Designing a minibinder for an Actinoplanes EVE domain protein

The target is an EVE domain-containing protein from Actinoplanes, possibly one domain of the full protein.

Target sequence: MAHWLLQTNSKDERVTPGTAAWPIRRHRERVEPGDGVVVWRSGRGGGVVAAGVVSGKAGDHTAIDVTLDRVFPVIGRETLKADERFAGAQVLRAPGGGNPLPVDQPAWEAIEERIPPQGPVAATVRGAAAAVAAGATAVREALRTAVKRN

The binder has 92 residues and three helices, and starts as: SEEERRQAEEDIRFIAEILAVFERRLDGTPKEGEEEIYTYGEIYDYLVDNFDFMADQVKELIAKGESKEQAEQYLDLMEEVEELLERTEAKL

Backbone model:
């Protein structure tokens, strides 16, 4: 059984208990029904927000059905980044390269240990992209100056 | 370490490839298989995450006093991200 990560944004309506189709373009031949899945909300304040399984696969392998049985308050990027089992995960290093991303067993365990016990329906997923461009130039310029001084 | 240096080279290459995909989408010239992968909202969020990742990598390189060349590669990519953020925001 393999483990996979699906990247999405803060407004994705598929992040709710139940089954939805997810387009895929990577690992089409490897992902199979029964494989474990987590959903990663991208952007600031993001991280793992749901868990479930691959429950089906399109005949042309361009999409999978994912049944999410757990939706929970975000397991934050910074929390997972601090766990050495997850610190090397592909989603942290070069996000946006396509779905799904593989999750090795140690990284999966880091996530799974933090999933709350199954209980009442999880809180509504919230999020709004924060405007970032205003501060980004200042940060880059400061870092370039610091690099030159070294 | 040599392993850390090699990983950074891979990360830089992968991020550059990802930014090229996003730029083609913004230009309206996607390659086969690229045209429907991401919404502009997703591209925006991924750009933010890549910027933040690269800023953190530069801070680590400065703190260690290592790999000035790699730090400058990250900074150049961060500048590209700034331009793409502006273009992507216009599409939201």
């Amino acid at each position: 059984m393999a483990h996979w990560l699906l990247q999405t944004n803060s407004k994705d309506e598929r992040v709710t208990p139940g089954t939805a189709a997810w387009p895929i373009r990577r690992h089409r031949e490897r992902v199979e029904p029964g494989d474990g899945v987590v959903v990663w909300r991208s952007g600031r304040g993001g991280g793992v927000v749901a868990a479930g399984v691959v429950s089906g696969k399109a005949g042309d392998h361009t999409a999978i059905d994912v049944t999410l049985d757990r939706v929970f308050p975000v397991i934050g990027r910074e929390t997972l980044k601090a766990d050495e089992r997850f610190a090397g995960a592909q989603v942290l290093r070069a996000p946006g390269g396509g779905n799904p991303l593989p999750v090795d067993q140690p990284a999966w365990e880091a996530i799974e240990e933090r999933i709350p016990p199954q209980g009442p329906v999880a809180a509504t997923v919230r999020g709004a992209a924060a405007a970032v461009a205003a501060g980004a130039t200042a940060v880059r310029e400061a870092l370039r100056t610091a690099v030159k001084r070294n | 370490s040599e392993e850390e240096r090699r990983q950074a080279e891979e990360d830089i290459r992968f991020i550059a490839e990802i930014l090229a995909v996003f730029e083609r989408r913004l230009d309206g010239t996607p390659k086969e298989g690229e045209e429907e992968i991401y919404t502009y909202g997703e591209i925006y969020d991924y750009l933010v995450d890549n910027f933040d990742f690269m800023a953190d990598q530069v801070k680590e390189l400065i703190a260690k006093g290592e790999s000035k060349e790699q730090a400058e590669q990250y900074l150049d990519l961060m500048e590209e991200v700034e331009e793409l953020l502006e273009r992507t925001e216009a599409k939201l």

The target's site is rich in arginine. It includes Gln7 to Lys11, loops at Arg25 and Ser42 to Arg44, helical Arg77, Lys81 and Arg93, a glycine-rich loop from Ala94 to Gly98, and a helical face from Val132 to Val147.

All structures and binding effects here are computed, and none is measured. Each candidate is built from the best design so far, the incumbent, and compared with it. Mutations always refer to the binder.

Is F14Y a favourable change for binding? Prediction: it is neutral, and the incumbent stays. Phe14, in helix 1, rests against target Ala94. Tyrosine keeps that contact and adds a hydrogen bond to target Arg26, without evident benefit.

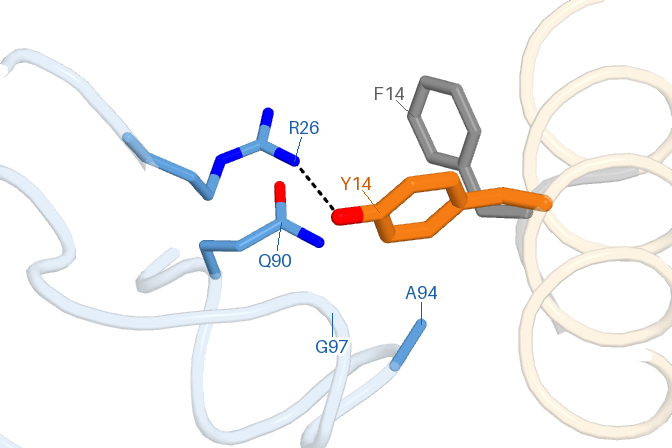
F14Y beside target Arg26, Ala94 and Gly97, with the old side chain gray, the new one orange and target residues blue. Only one of the repeated predictions is pictured each time, with dashes for its possible hydrogen bonds; a bond that most other predictions lack is treated as absent in the text.

Do F53Y, D76E and E89R together improve on the incumbent? Prediction: no, binding is on a par, and none is kept. In helix 2, Tyr53 adds target Leu92 to its contact with Arg93, and Tyr46 gains target Pro95. In helix 3, Glu76 loses aspartate's salt bridge to target Arg144, and Arg89 gives up a faint contact with target Ala133. Gains and losses may cancel.

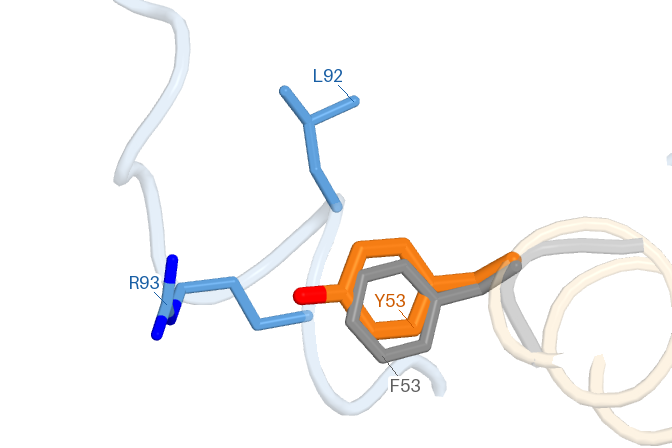
F53Y beside target Leu92 and Arg93.

Does I37V outperform the incumbent? Prediction: no, they perform alike, so Ile37 stays. Either side chain at this loop position lies against target Arg25, suggesting that isoleucine's extra carbon contributes little.

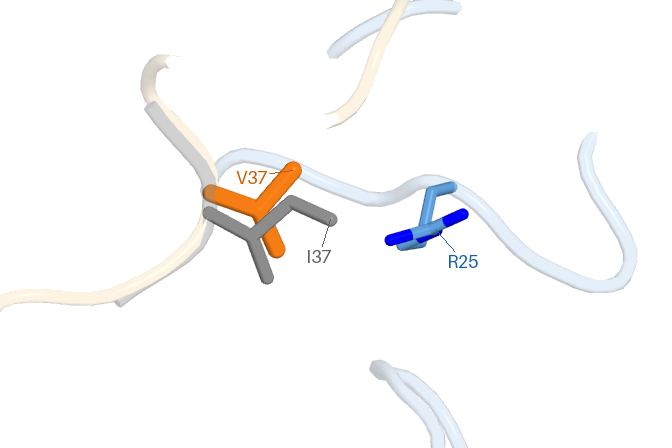
I37V beside target Arg25.

Does Y46R make a better or a worse binder? Prediction: neither, and the incumbent stays. Tyr46, in helix 2, touches target Gln7, Ser42 and Gly96. Arginine loses the Ser42 contact but hydrogen-bonds to the target backbone at Gln7 and Gly97, while binder Ile18 loses target Ala94. The new bonds may merely compensate for lost packing.

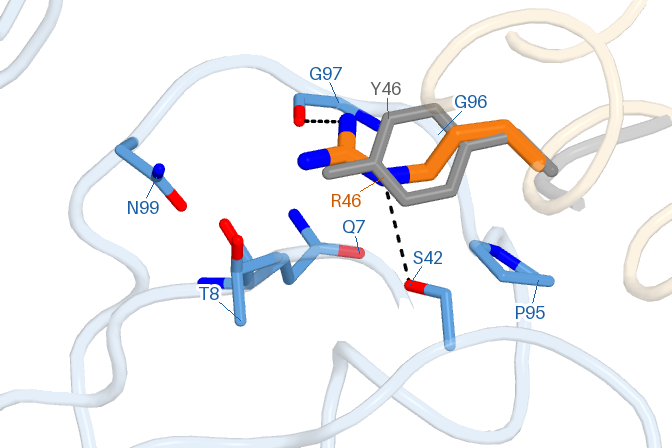
Y46R among target Gln7, Ser42, Gly96 and Gly97.

Is E34D a favourable mutation? Prediction: yes, and this candidate becomes the incumbent. Both acids only graze target Arg25 from the binder's loop. Elsewhere, Glu35 gains contact with target Arg25 and Tyr46 with target Pro95, while Tyr38 loses its hydrogen bond to the backbone of target Gly98. Position 34's own contacts do not explain the gain, which may be indirect.

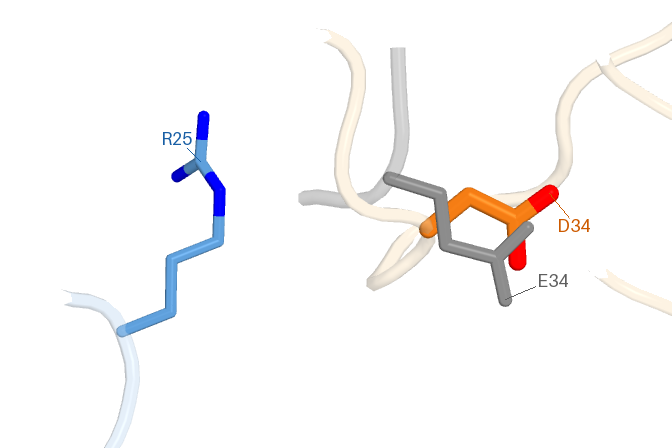
E34D beside target Arg25.

Does binding improve with D34Y, G41N and E42D? Prediction: yes, and all three are carried forward. Where Asp34 scarcely reaches target Arg25, Tyr34 lies against it and forms a hydrogen bond. In helix 2, Asn41 makes fuller contact with target Asn9 than glycine does, and Asp42 hydrogen-bonds to that residue, which Glu42 simply touches.

Binder Asp45 also gains contact with target Asn9 and hydrogen bonds to target Ser10, although Glu35 leaves target Arg25 and Ile62 loses its backbone bond to target Asn150. A closer polar fit is a plausible explanation, but no single mutation can take the credit.

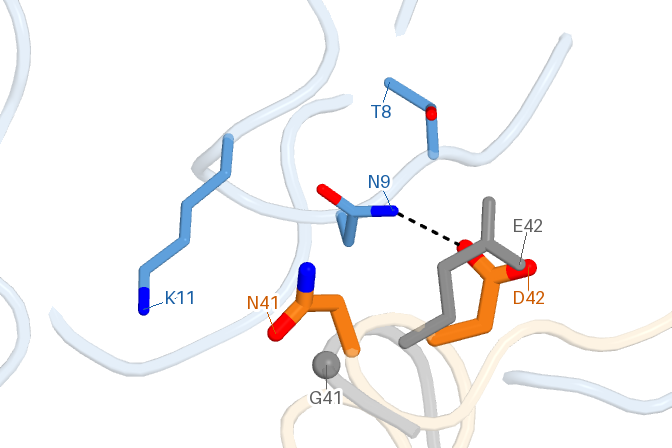
E42D and G41N beside target Thr8, Asn9 and Lys11.

Does a candidate with D11L, F53Y and E60K outperform the incumbent? Prediction: no, it falls far short and is dropped. In the incumbent, Asp11 in helix 1 forms a salt bridge with target Arg93, Phe53 touches target Leu92 and Arg93, and Glu60 in helix 2 has no stable target partner. The candidate cannot be placed reliably, so its contacts are unknown. Losing the salt bridge is a reasonable suspect, since F53Y is tolerated in an earlier combination, but D11L is not tested alone.

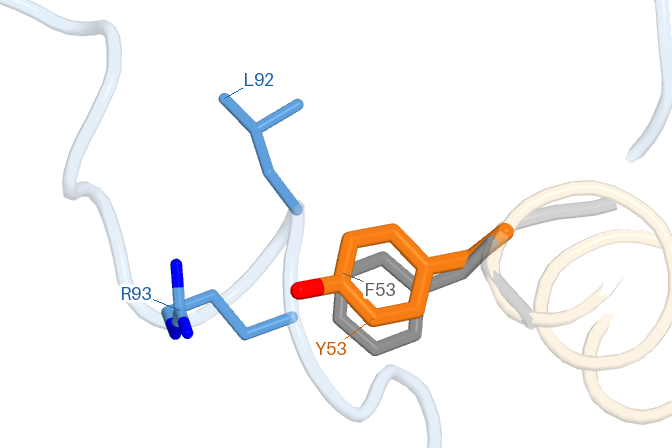
F53Y laid onto the earlier design's pose, beside target Leu92 and Arg93.

Is the binder better or worse with E79Q? Prediction: far worse, so Glu79 stays. This helix 3 residue lies against target Arg140 and forms a salt bridge with target Arg144. Glutamine is similar in size but uncharged, and yields no dependable model of the complex. Negative charge probably matters beside these arginines.

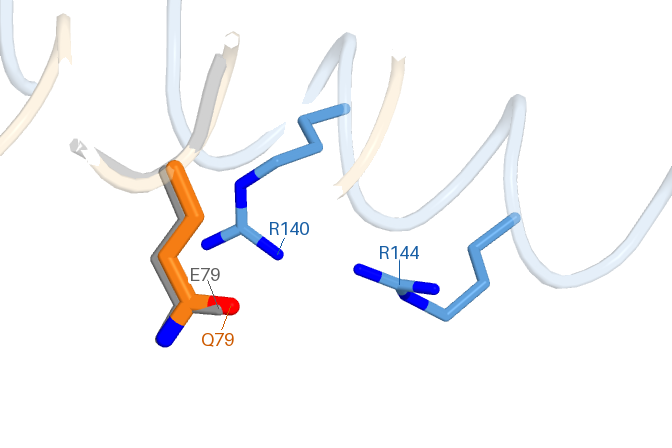
E79Q beside target Arg140 and Arg144.

Are D42Q, F53E and E82L favourable together? Prediction: no, they are strongly unfavourable and are discarded. Asp42 hydrogen-bonds to target Asn9, and Phe53 covers target Leu92 and Arg93. Glu82, in helix 3, makes a hydrogen bond to target Thr137 and a salt bridge with target Arg140, neither possible for a leucine side chain. The candidate's placement is uncertain, and any of the three could be responsible.

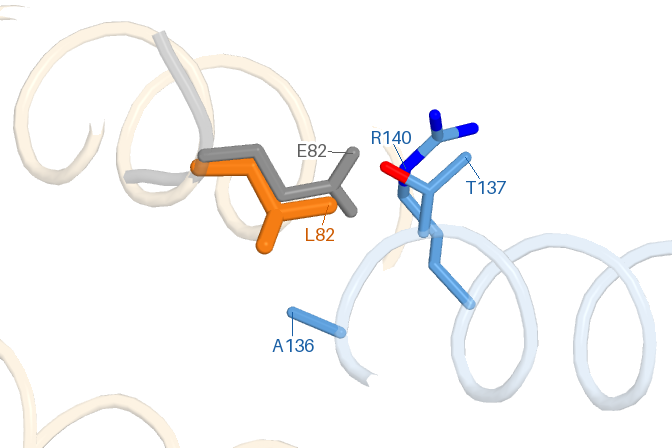
E82L laid onto the earlier design's pose, beside target Ala136, Thr137 and Arg140.

Does F51M improve on the incumbent? Prediction: no, binding declines sharply, and Phe51 stays. Its ring extends from helix 2 onto target Ala136, Val139 and Arg140. With methionine, no trustworthy arrangement emerges, perhaps because a flexible chain cannot replace a broad, rigid ring.

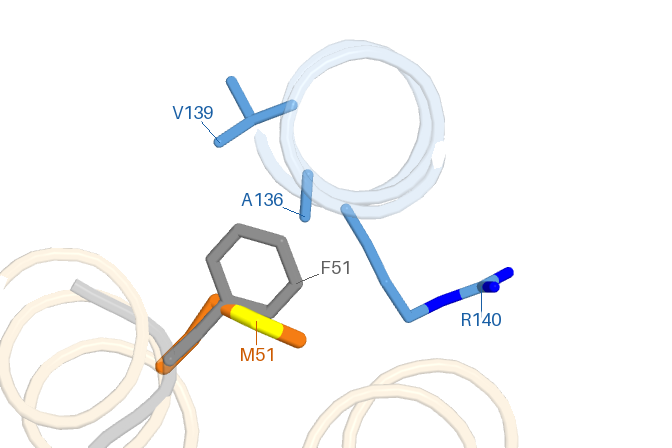
F51M beside target Ala136, Val139 and Arg140.

Does D49S outperform the incumbent? Prediction: no, it underperforms badly and is dropped. Asp49, in helix 2, touches target Gly43 and Pro95, hydrogen-bonds to the Gly43 backbone and pairs with target Arg77. Serine's contacts cannot be established, but it probably lacks the reach and charge for these roles.

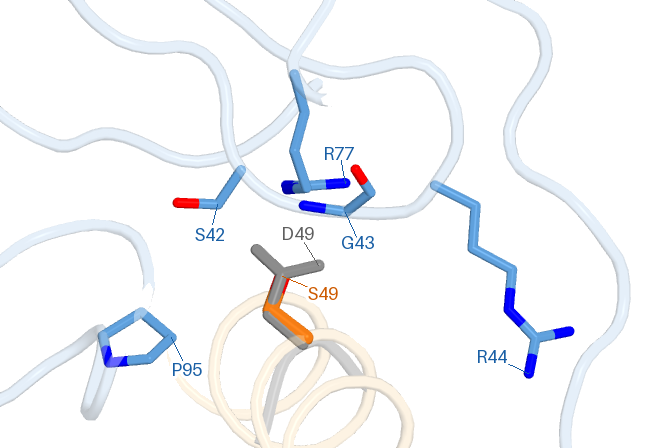
D49S laid onto the earlier design's pose, beside target Gly43, Arg77 and Pro95.

Does I62Y give a better or a worse binder? Prediction: a much worse one, so Ile62 stays. From helix 2, isoleucine nestles against target Ala146 and Val147. Tyrosine may be too bulky here, though there is no reliable structure to show a clash.

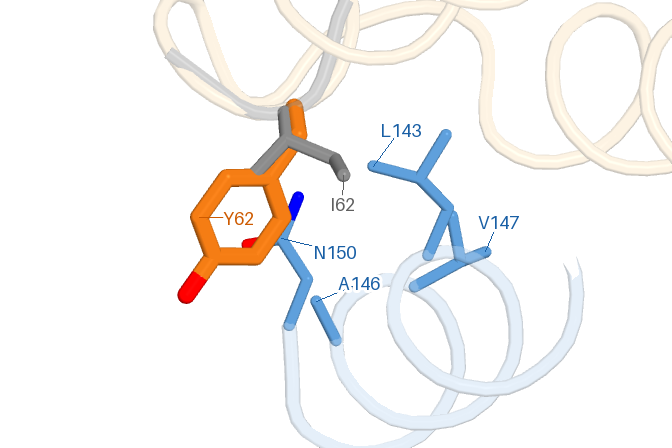
I62Y laid onto the earlier design's pose, beside target Ala146, Val147 and Asn150.

Is V58M favourable for binding? Prediction: yes, and it joins the incumbent. Both side chains reach from helix 2 to target Leu143. Meanwhile, binder Phe14, Lys59 and Lys68 lose contact with target Gly97, Leu143 and Val147, respectively. The longer, flexible methionine may fit this hydrophobic patch better, but the contacts alone do not explain the gain.

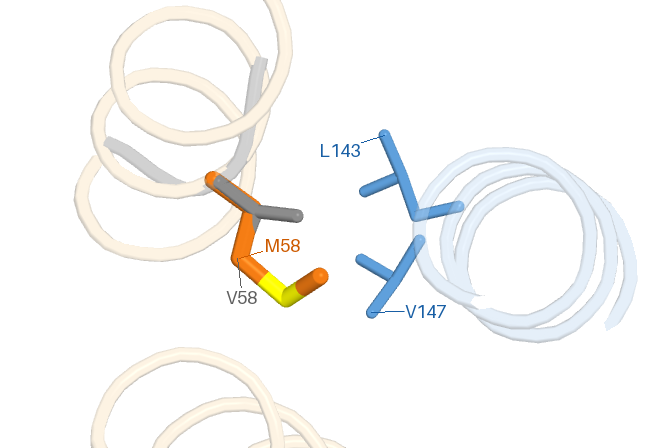
V58M beside target Leu143 and Val147.

Does binding improve with G33E? Prediction: no, it declines steeply, and Gly33 stays. This loop glycine hydrogen-bonds through its backbone to target Arg25, whereas glutamate forms a salt bridge with target Arg28. Binder Asn41, Asp42 and Met78 gain packing, but in helix 1, Gln7 loses target Arg93 and Ile18 loses target Ala94 and Gly96. Replacing glycine may reshape the loop and shift the binder, at a cost the salt bridge cannot repay.

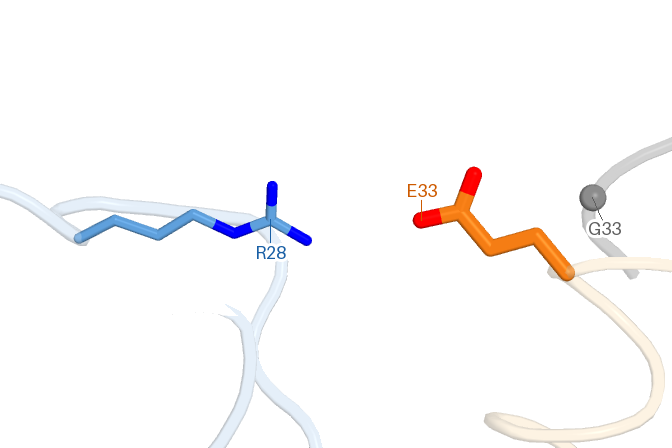
G33E beside target Arg28, with the old binder laid onto the new pose.

Does a candidate with L75Y, E79D and E89D outperform the incumbent? Prediction: no, it does far worse and is dropped. Along helix 3 of the incumbent, Leu75 touches target Arg144, Glu79 touches target Arg140, and Glu89 just brushes target Ala130. The new contacts are unresolved. Added bulk at 75 or shorter reach at 79 could hurt, but the effects cannot be separated.

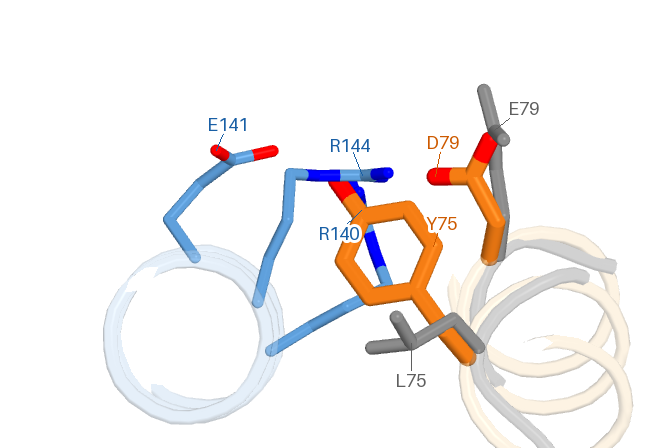
L75Y and E79D laid onto the earlier design's pose, beside target Arg140, Glu141 and Arg144.

The best design overall is the V58M candidate, which differs from the start by E34Y, G41N, E42D and V58M. It is predicted to bind far better than the starting design, with a confidently modelled interface.

Final sequence: SEEERRQAEEDIRFIAEILAVFERRLDGTPKEGYEEIYTYNDIYDYLVDNFDFMADQMKELIAKGESKEQAEQYLDLMEEVEELLERTEAKL

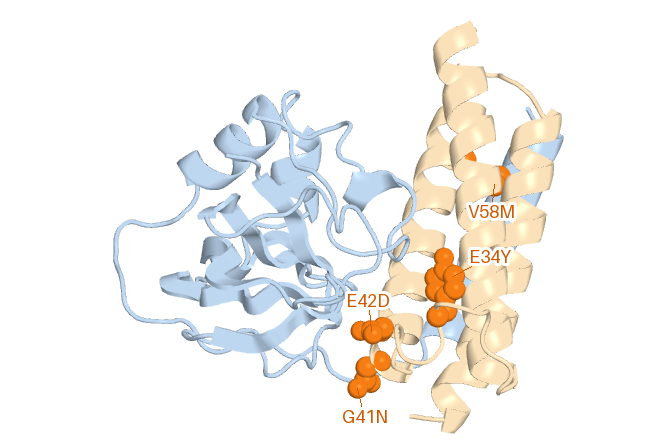
The whole final complex, with the target pale blue, the binder pale orange and side chains that differ from the start as orange spheres.

The predictions favour a binder that meets this target's basic residues with acids: Asp11 for target Arg93, Asp49 for Arg77, Asp52 for Arg44, Asp56 for Lys81, and Glu79 and Glu82 near Arg140. Single mutations support this most directly at 49 and 79. They also favour short polar side chains at 41, 42 and 45 facing target Asn9 and Ser10, and Gly33 with Tyr34 beside target Arg25. Against the target's helical face, they favour an aromatic ring at 51, methionine at 58 and a compact aliphatic side chain at 62.

Positions 14, 37 and 46 tolerate the substitutions tried. The predictions argue against neutralising the acids at 49 or 79, removing the ring at 51, enlarging 62 to tyrosine or putting glutamate at 33, and against assuming that a new hydrogen bond or salt bridge is enough to improve a design.